# A nanobody against a DUF4325 domain protein

The starting design was a 126-residue nanobody set against the strands and helices of its target, a DUF4325 domain-containing protein from Alphaproteobacteria.

Target sequence: MRELHISVAKDYTRHPGPRYERQGEFSGERFRKVLVDRLKTADRIVVDLDGTSGFGSSFLDEAFGGLIRYEGMTRDQVRSRVIVKSAMDETYAAEVEEAVALAEPVKQTPRKGAHAPKH

Starting nanobody: EVQLLESGGGEVQPGGSLRLSCAASGFTFSSYSMSWYRQAPGKQREWVSTITDDGSTYYAESVKGRFTISRDNAKNTLYLQMSSLRAEDTAVYYCAAGKPKKGWQLIGGLAGNAYWGQGTLVTVKP

The predicted pose of the binder on its target:
Amino acid sequence: MRELHISVAKDYTRHPGPRYERQGEFSGERFRKVLVDRLKTADRIVVDLDGTSGFGSSFLDEAFGGLIRYEGMTRDQVRSRVIVKSAMDETYAAEVEEAVALAEPVKQTPRKGAHAPKH
Amino acid sequence: EVQLLESGGGEVQPGGSLRLSCAASGFTFSSYSMSWYRQAPGKQREWVSTITDDGSTYYAESVKGRFTISRDNAKNTLYLQMSSLRAEDTAVYYCAAGKPKKGWQLIGGLAGNAYWGQGTLVTVKP
């Protein structure tokens, strides 16, 4: 089993940004692409959320819930392949769990920088 | 009923070593993630280390390289080998069992644990 570690604070940003790339730097959408890239070469990843200035719930939802909505992962695959470490503030781990629990696959091709419309 | 009973706490000099044990009963030990937490006087309880059901280990930065978590599923026992102890390691140490919700493994959060022990005191003398 190959396990890779990602520190958001060290490997991405100390200041997580908005949901979408078009809204600003260091978005949840862009971080989701980092996760997908690492999952191509690892069986499991550990994502360390400690050390940032904090996360918006939309960032976490796009990064982790988006794995199910847009990247073809099942809920069971995310839960087995993506381990979340959040020792300094457990609310972020709870938000990730909720985002993963509620996400459902989007049937159409995801659009870059846009929320997938229901209409 | 579920019980987690910590032991092995005590007084030790700086630089010393100590081994904590946590005896578990009342649940399928081998299927749970097991963790150590600690609480110093006047501070919030903080995560120390986790060992998952598949044997993977994770450590807080403050203890990495000095503490070793292990488990013996045949004895339903969790261990923490502590070495190079420092005054800041003085705390009550708690054993905790995380019940994965549909296989989810969350590391370091207090809310992810279904069962807690009563704690064992570790004192590192100045």

All structures and binding effects here were computed, not measured. Numbering runs sequentially along each chain and follows no antibody scheme.

The binder's CDR3 loop supplied most of the interface. Its W104 lay against target V78, R79, V96 and V100, and its L106 against target E97. Binder I107 paired its backbone with target V84 and S86, while the backbones of binder L110 and A111 hydrogen-bonded to target E90. In CDR2, D54 formed a salt bridge with target R44, S56 hydrogen-bonded to the same arginine, and Y58 hydrogen-bonded to target E3. Framework W47 rested on target K85 and A87.

## CDR3 along the target's strand and helices

Round 1 made G109->Y in the binder, and predicted binding went down. The glycine had only grazed target S86 and E90, and the tyrosine variant could not be placed reliably. A large ring may not fit where the loop runs so close to the target. The start remained the running best.

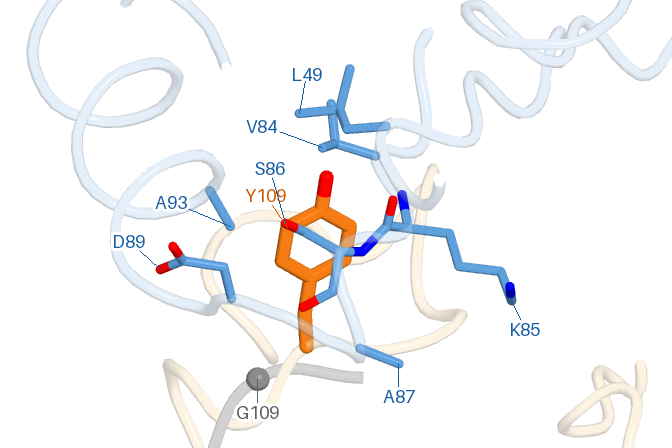
G109->Y near target S86, A87 and D89, with the old residue gray, the new one orange and the target blue. Only one of the repeated predictions is pictured each time, with dashes for its possible hydrogen bonds; the text counts only contacts that most of the models share.

Round 2 combined S56->Q, G109->L and A111->M, which made the predicted interaction weaker relative to the running best. Binder S56 had bonded to target R44, and the A111 backbone to target E90. No dependable binding geometry emerged for the variant, which was dropped. Bulk at 109 was again a suspect, but all three side chains had grown.

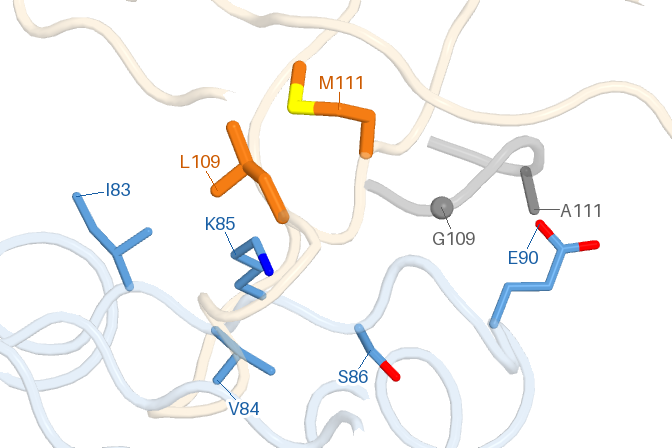
A111->M and G109->L near target K85, S86 and E90.

In round 3, modeling suggested that upon D54->G, K102->L and W104->V the binder gained affinity. G54 gave up the salt bridge to target R44, and L102, like the lysine before it, made only glancing contact. V104 kept target V96 but exchanged the tryptophan's other partners for V82, V84 and E97. Binder G103 and Q105 gained hydrogen bonds to the backbone of target R79, and binder Y58 reached target I83. A smaller residue at 104 may have let the loop settle closer, although that mutation was not isolated. All three were carried forward.

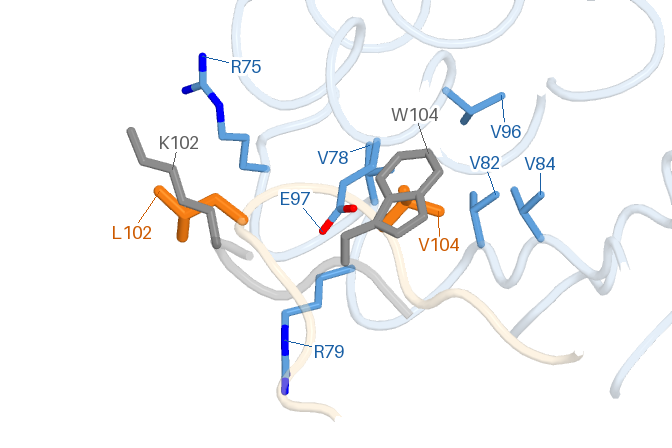
W104->V and K102->L among target R75, V78, V82, V84, V96 and E97.

In round 4, the effect of Q105->F on predicted target engagement was a large reduction. The glutamine had lain along target R79 and I83, hydrogen-bonding to the R79 backbone through its side chain and to target V84 through its own backbone. The variant had no trustworthy placement. Phenylalanine cannot make that side-chain bond, which probably helped anchor the loop. Q105 stayed.

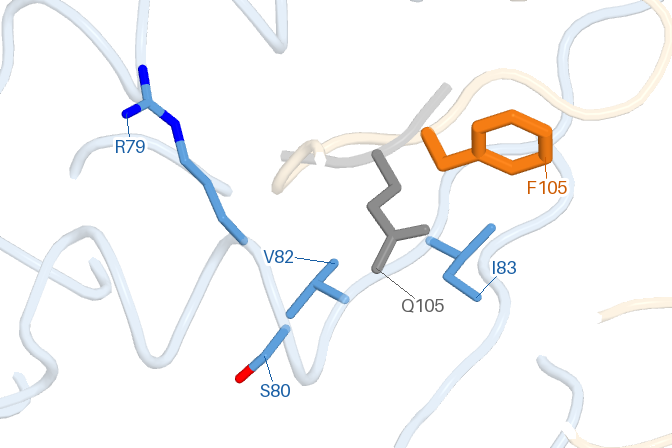
Q105->F beside target R79, S80, V82 and I83.

## CDR2 and the target's charged residues

The short version for G54->D, in round 5: likely better binding, by prediction. Glycine had made no lasting contact, whereas aspartate restored the salt bridge to target R44. This suggested that round 3 had succeeded despite losing the negative charge. The variant became the running best.

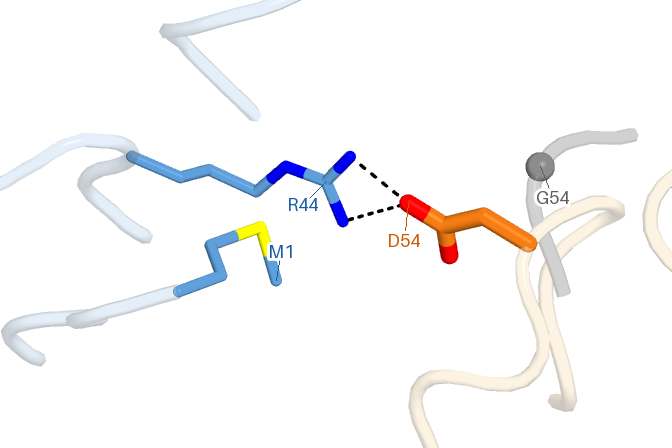
G54->D with target M1 and R44.

In round 6, the form carrying Y58->F, G103->M and L110->T was predicted to perform far worse against the target than the running best. The mutations removed the hydroxyl that bonded to target E3, enlarged a glycine whose backbone paired with target R79, and shortened a leucine lying against target E90. Without a credible model of the complex, the loss could not be apportioned. None was kept.

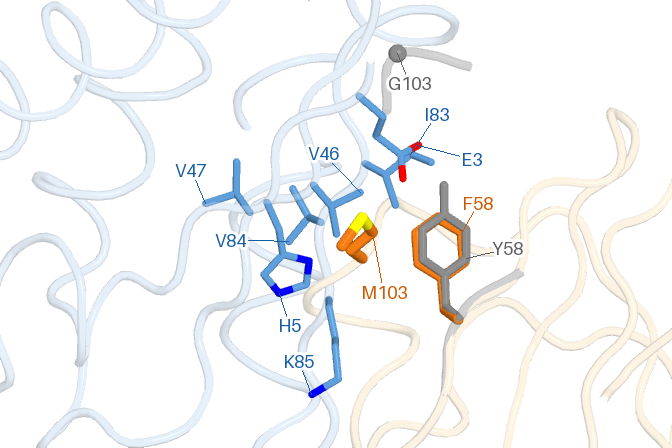
Y58->F and G103->M, with target E3, H5, V46 and I83 in view.

## The valine patch and its neighboring strand

Round 7 made V104->I, and predicted binding went up. The valine had been touching target V78, V82, V84, V96 and E97, a mostly nonpolar patch where helices meet a strand. Isoleucine kept all of these and added target V100. Its extra carbon apparently filled the space better while preserving valine's branching near the backbone. The running best now carried I104.

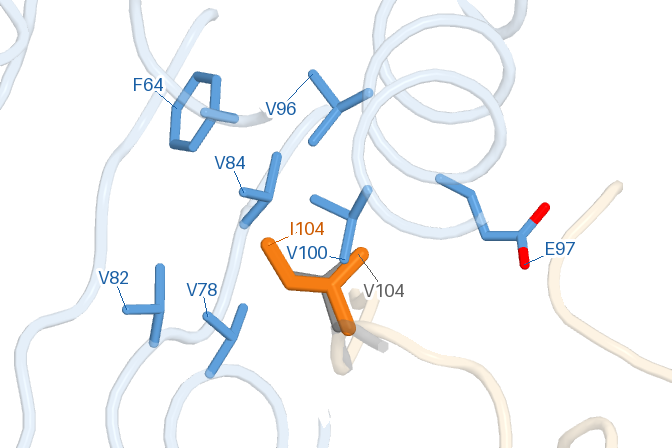
V104->I among target F64, V78, V82, V84, V96 and V100.

Relative to the running best, I107->Q in round 8 made the computed interaction far weaker. The isoleucine had rested against target I83 and K85 while its backbone paired with target V84 and S86. The variant could not be positioned with confidence and was discarded. Isoleucine favors an extended backbone, so a flexible, polar replacement may have cost both packing and strand pairing.

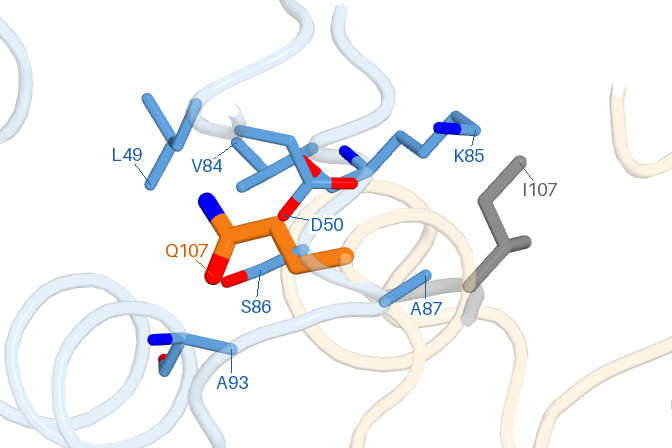
I107->Q beside target V84, K85, S86 and A87.

## The salt bridge and the CDR3 flanks

For round 9, modeling suggested that upon D54->E the binder lost affinity. Glutamate still formed the salt bridge with target R44, but a backbone hydrogen bond between binder G109 and target S86 disappeared. Charge alone seemed insufficient, and the longer side chain may have shifted how the binder sat. D54 was retained.

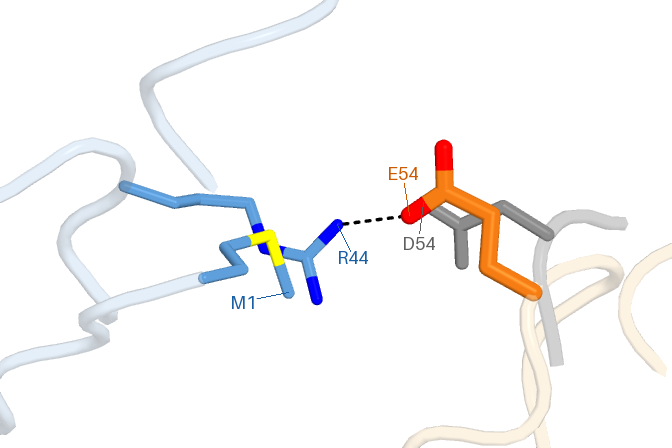
D54->E with target M1 and R44.

In round 10, the joint effect of D54->E, L102->F and G103->T was a sharp fall in predicted engagement. The salt bridge persisted, and two previously marginal positions gained contacts. F102 met target E97 and bonded through its backbone to target R79, while T103 bonded to E97 and touched target R75, V100 and A101. Binder I104 gained a backbone bond to target E97 but lost V100, and binder L106 lost its contact with E97. The new contacts may have displaced more useful ones, and E54 had already been unfavorable alone. The running best stood.

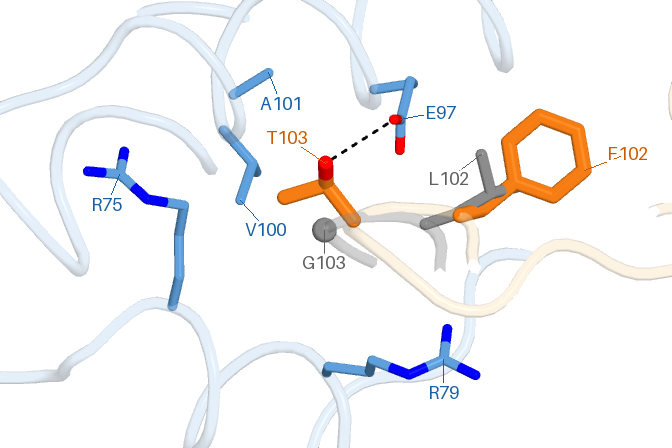
G103->T and L102->F near target R75, R79, E97, V100 and A101.

## The strand face around target I83

The short version for I107->D, in round 11: much worse predicted binding. The model offered no reliable arrangement to replace isoleucine's packing against target I83 and K85. Aspartate might in principle pair with that lysine, but this result and round 8 both pointed to a need for a nonpolar, strand-favoring residue. I107 stayed.

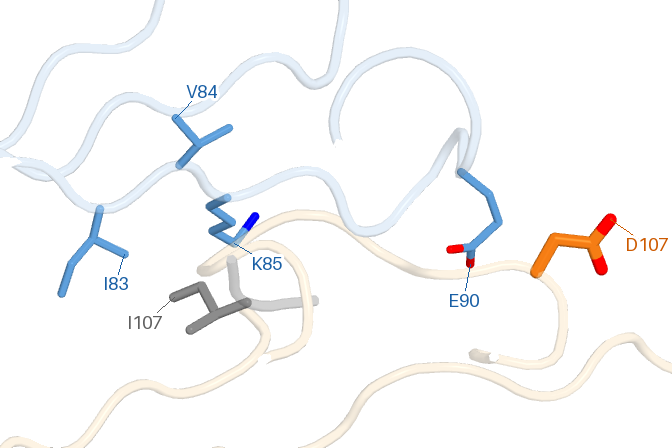
I107->D near target I83, V84, K85 and E90.

In round 12, the form with Y58->I, G108->N and L110->I performed far worse than the running best in the predictions. Binder Y58 had hydrogen-bonded to target E3 and R44 and covered target V46 and I83. Binder G108 had skimmed target S86 and A87, and binder L110 had engaged target E90. The variant found no convincing placement and was set aside. Losing tyrosine's ring and hydroxyl was a plausible cause, but as in round 6, position 110 and a glycine had changed too.

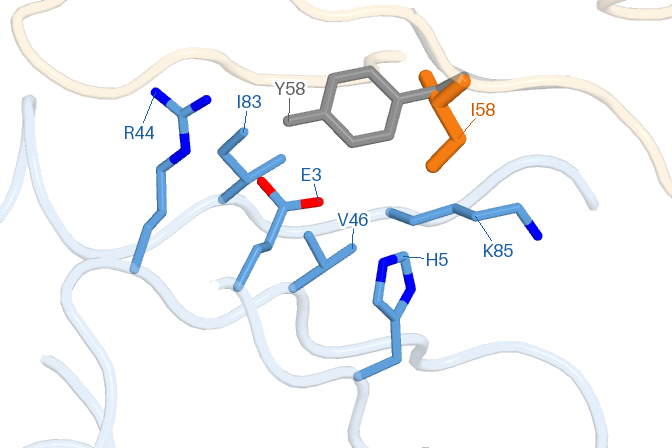
Y58->I among target E3, H5, R44, V46 and I83.

## Side chains facing the valine patch and target R44

Round 13 made D53->E, I104->L and L110->V, and predicted binding went down. Position 53 lost its faint contact with target R79. L104 picked up R79 but no longer reached target V82 and V84, while V110 kept only its backbone bond to target E90. Binder Y58 also lost target I83, and binder Q105 and G109 lost their bonds to target R79 and S86, respectively. Leucine's contacts resembled those of the original tryptophan, hinting at a poorer fit, though the other mutations may have contributed. None was carried forward.

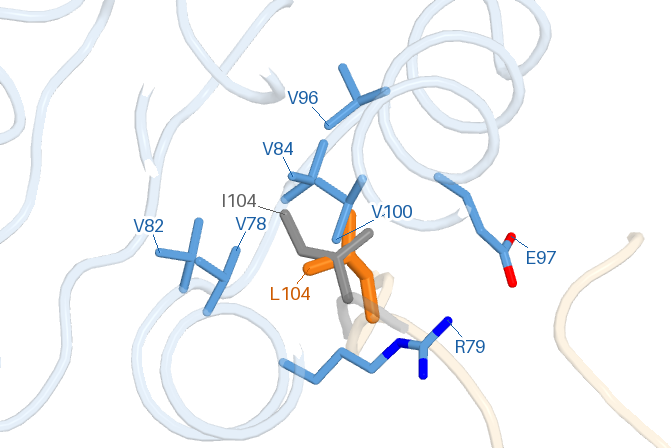
I104->L among target V78, R79, V82, V84, V96 and V100.

Relative to the running best, I104->R in round 14 made the predicted interaction much weaker. Isoleucine had nestled among the target's valines, whereas the arginine variant's position was uncertain. Burying a long, charged side chain there was probably costly, even with target E97 nearby. I104 remained.

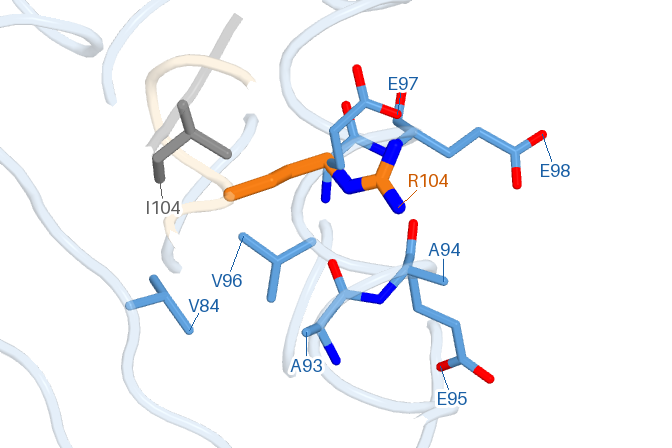
I104->R near target V84, A93, V96 and E97.

In round 15, modeling suggested that upon D54->M the binder lost a great deal of affinity, so aspartate was kept. Methionine could not form the salt bridge to target R44 and found no stable substitute. Glycine had lacked the bridge too, at less cost, so the contacts did not fully explain the size of this drop.

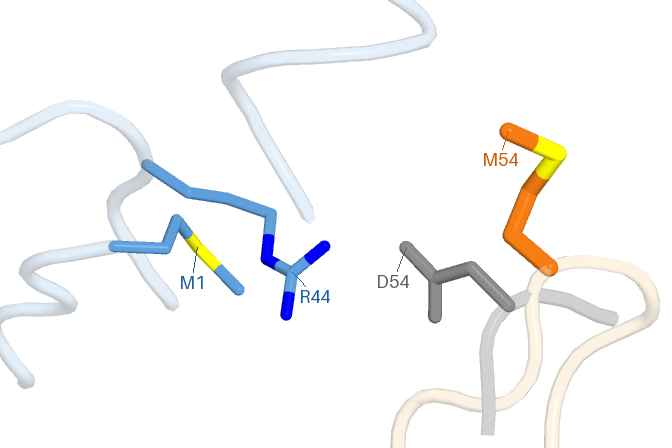
D54->M with target M1 and R44.

## The whole interface

The overall best design came from round 7 and differed from the start by K102->L and W104->I. It was predicted to bind far better than the start, with moderate confidence in the modeled interface.

Final nanobody: EVQLLESGGGEVQPGGSLRLSCAASGFTFSSYSMSWYRQAPGKQREWVSTITDDGSTYYAESVKGRFTISRDNAKNTLYLQMSSLRAEDTAVYYCAAGKPKLGIQLIGGLAGNAYWGQGTLVTVKP

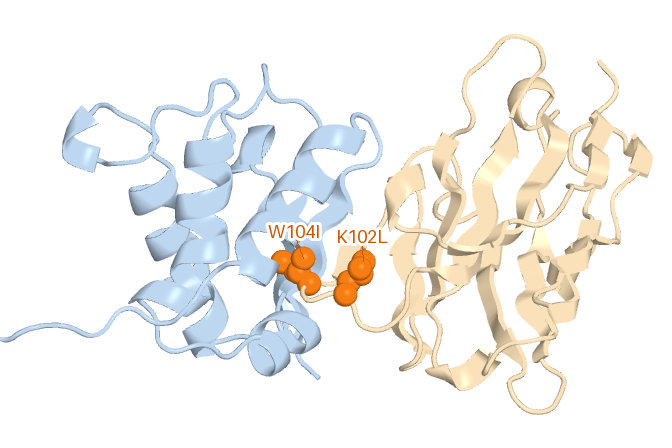
The final complex, with the target pale blue, the binder pale orange, and the changed binder side chains L102 and I104 as orange spheres.

The predictions favored a compact, branched, nonpolar residue at binder position 104, best of all isoleucine, reaching from target V82 and V84 across to V100. Beside it they favored Q105 for bonding to the backbone of target R79, and I107 for packing and pairing along the target's strand. In CDR2 they favored the short acidic side chain of D54 opposite target R44. Keeping binder Y58 and L110 was also supported, though only by combined mutations, and the contribution of L102 was never isolated.

On the binder, the predictions disfavored arginine at 104, phenylalanine at 105, polar or charged residues at 107, and a longer or uncharged residue at 54. They also argued against enlarging G109 and, less certainly, G103 and G108.